Side-chain replacements in a minibinder against 3-hydroxyanthranilate 3,4-dioxygenase

The target is 3-hydroxyanthranilate 3,4-dioxygenase.

Target sequence: MERCVRVKSWVEENRASFQPPVCNKLMHQEQLKIMFVGGPNTRKDYHIEEGEEVFYQLEGDMVLRVLEQGEHRDVVIRQGEIFLLPARVPHSPQRFANTMGLVIERRRMETELDGLRYYVGDTEDVLFEKWFHCKDLGTQLAPIIQESSPTDKAAAKARDRM

Starting binder sequence: GLQVDVVIFRKGGDFYALARYDEDYSDSQVDEVIDRAKKYLSESARDKWGPDAELKIEYEFEDADEDLGEDSEGYSFILFRASR

Every structure and every effect on binding described here is computed, not measured.

Problem. Briefly, what does the binder replacement L2V do to predicted binding?

Solution. It impairs it, so the starting design remains the parent, meaning the best design so far. Binder L2 lies in a loop and makes a backbone hydrogen bond to target H133. Valine branches closer to the backbone and may disturb that arrangement, but the candidate cannot be placed reliably on the target.

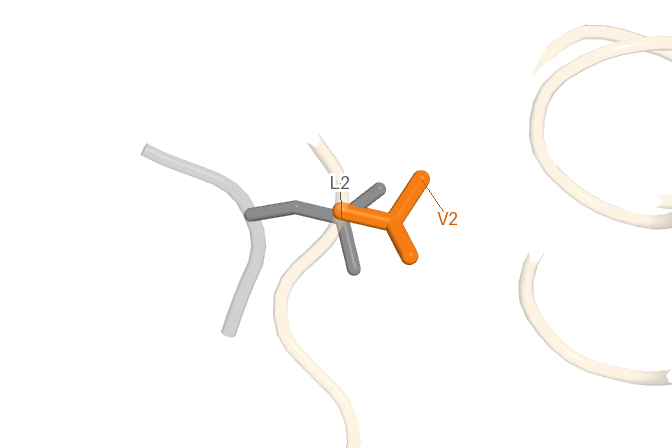
L2V, with the old side chain gray and the new one orange; target residues, blue in other close-ups, are too distant to appear. In every panel, a dashed line is a polar contact in that particular model; the text goes by what most predictions agree on, which may be fewer bonds.

Problem. Compare the L79M candidate with the parent: which is predicted to bind more tightly?

Solution. The parent. Binder L79, on strand 4, rests against A158 in a target helix. The longer, more flexible methionine may fit this small side chain less well, though its position is uncertain.

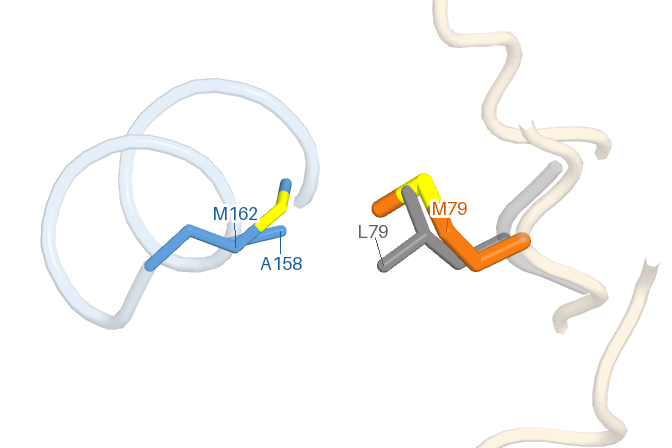
L79M beside target A158 and M162.

Problem. True or false: compared with the parent, D65E+L68A changes predicted binding very little.

Solution. True, and the parent stays. In this binder loop, D65 only grazes target K157 and R161, and E65 has no lasting contact. A68 gives up the leucine's packing on target A154 and K157. Binder D67 may compensate by reaching target A154 and forming a salt bridge with R161.

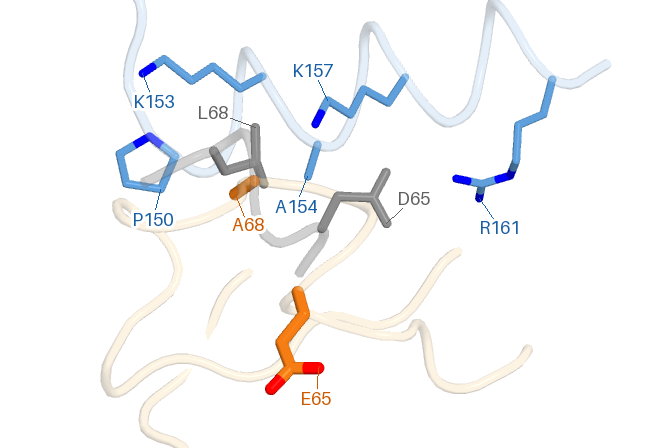
D65E+L68A with target P150, K153, A154, K157 and R161.

Problem. Briefly, how does D47V+L79Y affect predicted binding?

Solution. It impairs it greatly, leaving no dependable model of the complex. Valine on binder helix 1 cannot keep the salt bridge from D47 to target R117, and tyrosine at binder position 79 may crowd target A158. The two effects cannot be separated here.

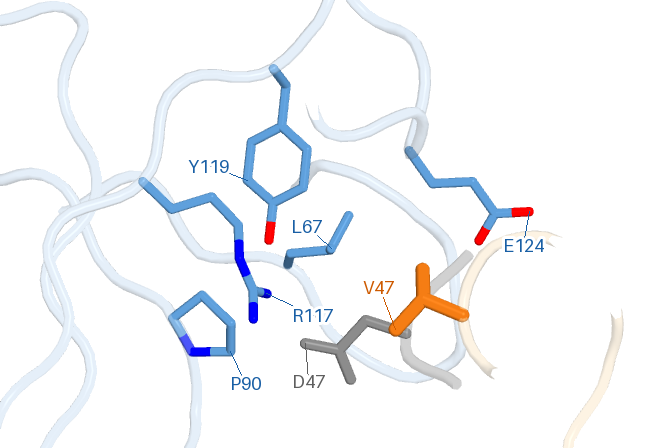
D47V with target L67, R117 and E124.

Problem. Which is expected to hold the target more tightly, the Q3N candidate or the parent?

Solution. The parent. Binder loop residue Q3 lies against target H133. Asparagine keeps the amide but is one carbon shorter, so lost reach is a plausible cause, although the modelled complex is too uncertain to confirm it.

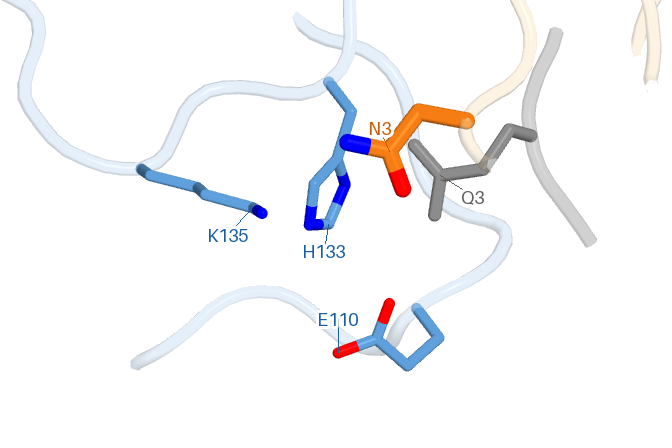
Q3N near target E110, H133 and K135.

Problem. True or false: F9Y makes little difference to predicted binding.

Solution. False; predicted binding deteriorates sharply. Binder F9, on strand 1, nestles against target A155, R159 and M162. Tyrosine adds only a hydroxyl, yet no convincing bound arrangement emerges. The site may lack room or a hydrogen-bond partner for that group.

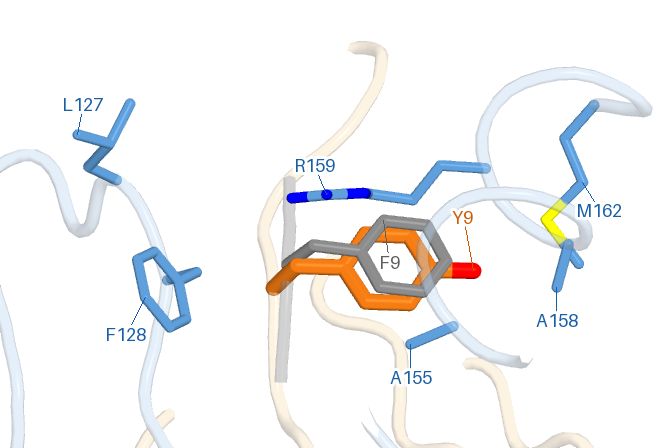
F9Y among target F128, A155, R159 and M162.

Problem. In brief, what is the computed effect of D47P+E62I on binding?

Solution. Essentially none, so neither replacement is kept. Binder P47 touches target E124 instead of L67 and R117, and the binder loop loses the salt bridge from E62 to target R161. Binder K39 and Y40 also lose their bonds to target E50. New interactions, including a salt bridge from binder D5 to target K130, may offset these losses.

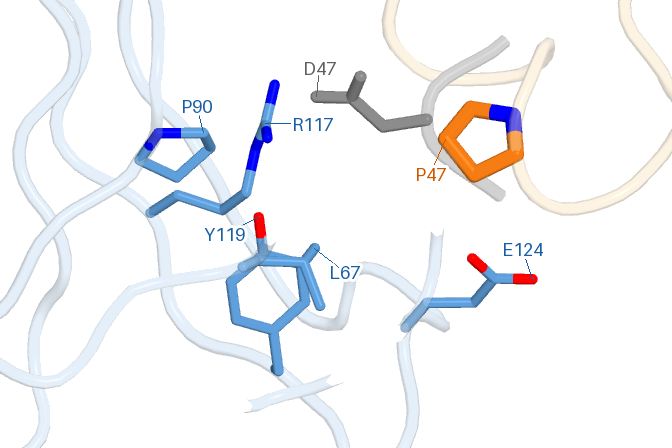
D47P with target L67, R117 and E124.

Problem. Compare the R20E+Y40F candidate with the parent: which has the stronger predicted binding?

Solution. The parent does. Binder R20, on strand 2, touches target T151, while binder Y40, on helix 1, hydrogen-bonds to target E50 and the L113 backbone. Glutamate reverses a charge, and phenylalanine keeps the ring but lacks the hydroxyl. Either could matter, and there is no trustworthy structure to consult.

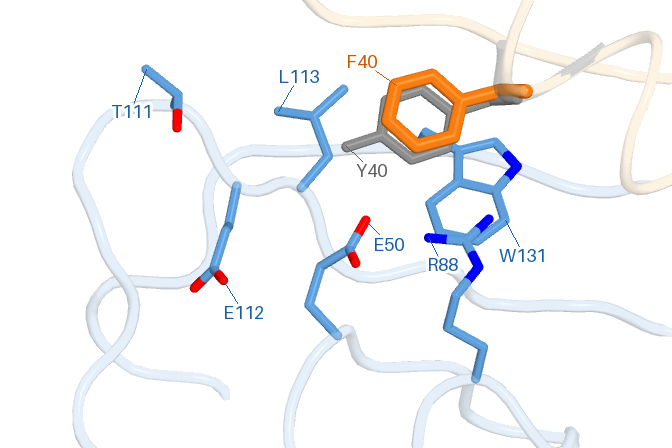
Y40F with target E50, L113 and W131.

Problem. True or false: L18V leaves predicted binding nearly unchanged.

Solution. False; predicted binding improves, and this candidate becomes the parent. On binder strand 2, valine meets target A154 and A155 just as leucine does. Binder F77 gains contact with target P150, while binder Y40 loses its hydrogen bond to target E50. A smaller side chain may let the target helix settle better, but the contacts do not clearly explain the gain.

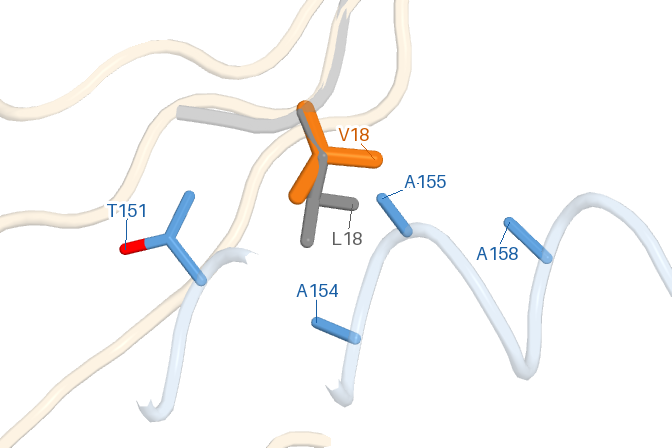
L18V facing target T151, A154, A155 and A158.

Problem. Briefly, what does D47R+E62V do to predicted binding?

Solution. Very little, and the parent stays. Binder R47 sits near the like charge of target R117 but forms a salt bridge with target E129. Binder V62 cannot pair with target R161, and binder E60 takes over that role. These exchanges may balance out, despite some lost contacts at binder I8, K39 and Y40.

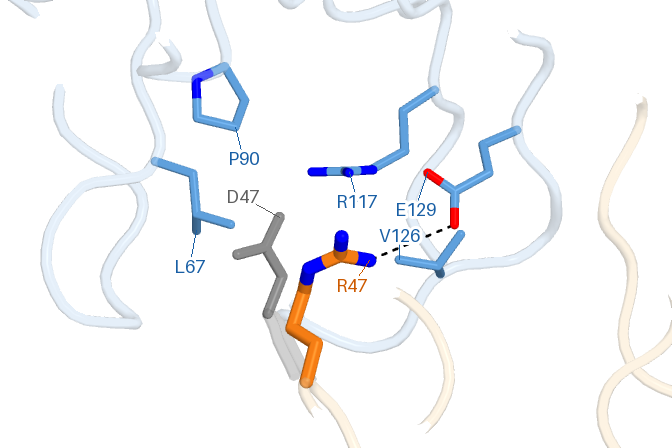
D47R with target L67, R117 and E129.

Problem. Between the I8Q+K39N candidate and the parent, which is predicted to bind more tightly?

Solution. The parent, by a wide margin. Binder I8, on strand 1, pairs backbone to backbone with target E129 and packs against E129 and W131. Binder K39, on helix 1, forms a salt bridge with target E50. The candidate's placement is unresolved, but a polar amide at a packing site, the missing charge, or both could be responsible.

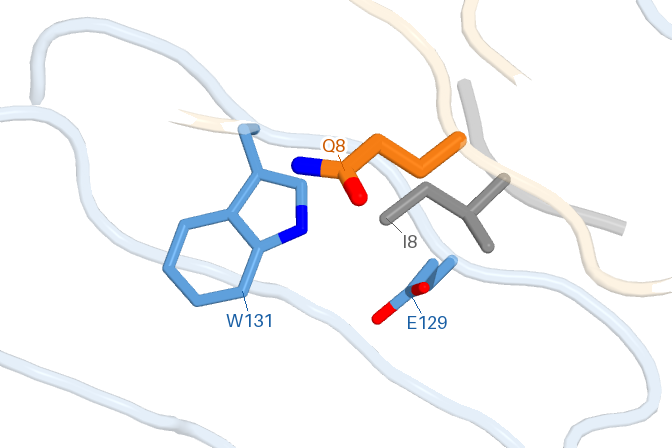
I8Q beside target E129 and W131.

Problem. True or false: compared with the parent, V6I+A64F changes predicted binding very little.

Solution. False; predicted binding improves, and both replacements carry forward. On binder strand 1, I6 keeps the backbone hydrogen bond with target W131 and adds packing against L113 and W131. In a binder loop, A64 has no stable contact, whereas F64 reaches target A154, K157, A158 and R161. Both larger side chains probably bury more nonpolar surface, but neither can take sole credit.

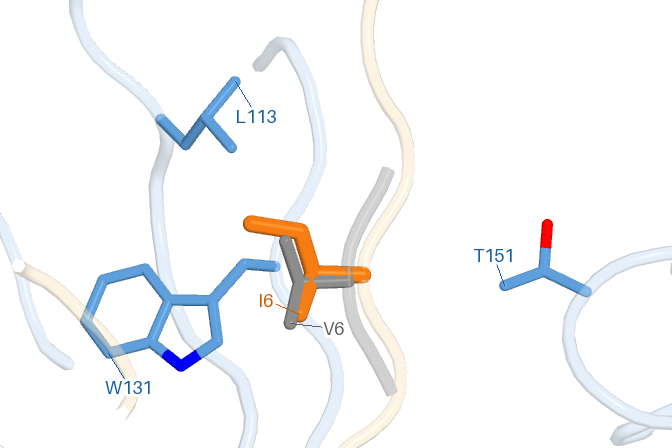
V6I with target L113, W131 and T151.

Problem. In brief, how is R36I+D71E expected to affect binding?

Solution. It improves predicted binding, making this candidate the parent. On binder helix 1, I36 keeps the arginine's contact with target T111 and adds L113, which binder V4 now touches too. Binder loop residue E71 retains the salt bridge to target K153 and leans on that lysine instead of P150. A fuller nonpolar cluster, the glutamate's longer reach, or both may account for the gain.

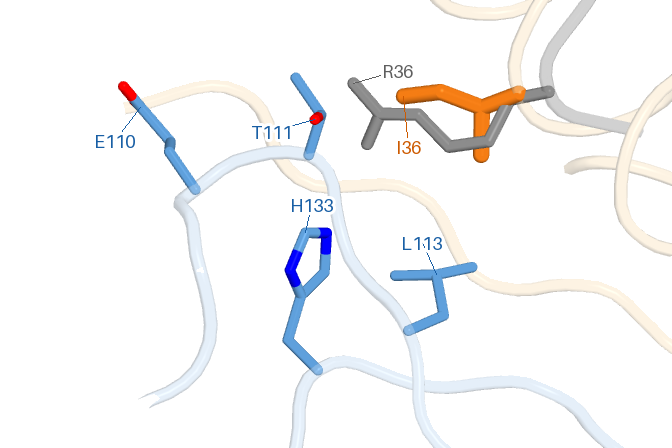
R36I with target E110, T111, L113 and H133.

Problem. Compare the D5A+Y40V candidate with the parent: which binds more tightly in the predictions?

Solution. The parent, by far. On binder strand 1, A5 still touches target T151, as D5 does. Binder V40 keeps only target W131, losing the tyrosine's packing and hydrogen bonds with target E50 and L113. That makes Y40V the likelier cause, although it is not tested alone.

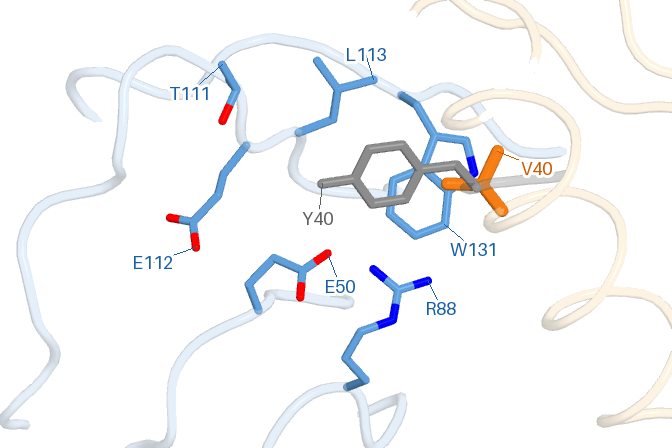
Y40V with target E50, L113 and W131.

Problem. True or false: V7R+D47Y has little effect on predicted binding.

Solution. False; predicted binding deteriorates. On binder strand 1, R7 keeps the valine's contacts with target K130, T151, D152 and A155, adding a hydrogen bond to S149 and a salt bridge with D152. Binder Y47 loses the salt bridge to target R117 and only skims the surface. Binder V18 loses target A154, and binder Y75 and F77 lose target P150. The bulky arginine may displace the target helix, though the tyrosine could also contribute.

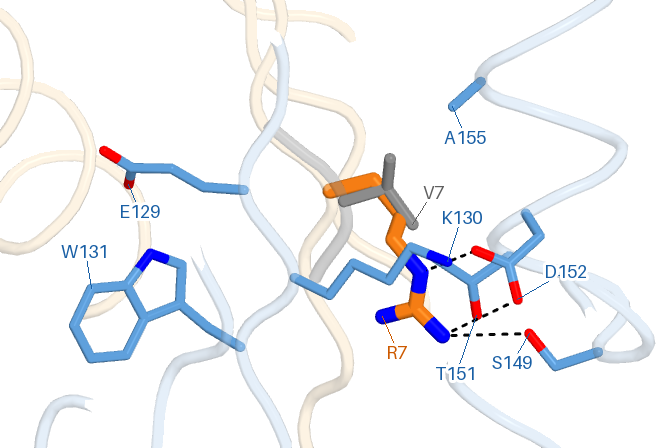
V7R with target K130, S149, T151, D152 and A155.

The best design overall carries V6I+L18V+R36I+A64F+D71E and is predicted to bind far better than the start.

Final binder sequence: GLQVDIVIFRKGGDFYAVARYDEDYSDSQVDEVIDIAKKYLSESARDKWGPDAELKIEYEFEDFDEDLGEESEGYSFILFRASR

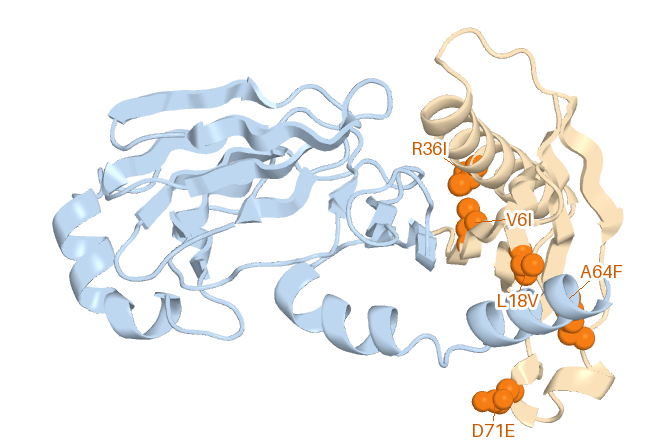
The final complex, with the target pale blue, the binder pale orange and side chains that differ from the start as orange spheres.

The predictions favor a binder whose first strand pairs with the target backbone at E129 and W131, with isoleucines at binder positions 6 and 8 covering the tryptophan. Binder V4, I6, I36 and Y40 gather around target L113, and the tyrosine supplies both a ring for packing and a hydroxyl for hydrogen bonds. Binder L2 and Q3 are preferred beside target H133.

Against the target helix, the predictions favor compact valines at binder positions 7 and 18, phenylalanines at 9 and 64, leucine at 79, and an acidic residue at 71 facing target K153. Support for the choices at binder positions 6, 7, 8, 36, 40, 64 and 71 comes only from paired replacements. Binder positions 47, 62, 65 and 68 tolerate some changes, apparently because other contacts compensate.

The predictions argue against adding a hydroxyl to binder F9, lengthening L79, making I8 polar, trimming Y40 or enlarging V7. An added salt bridge need not improve predicted binding when other contacts are lost along with it.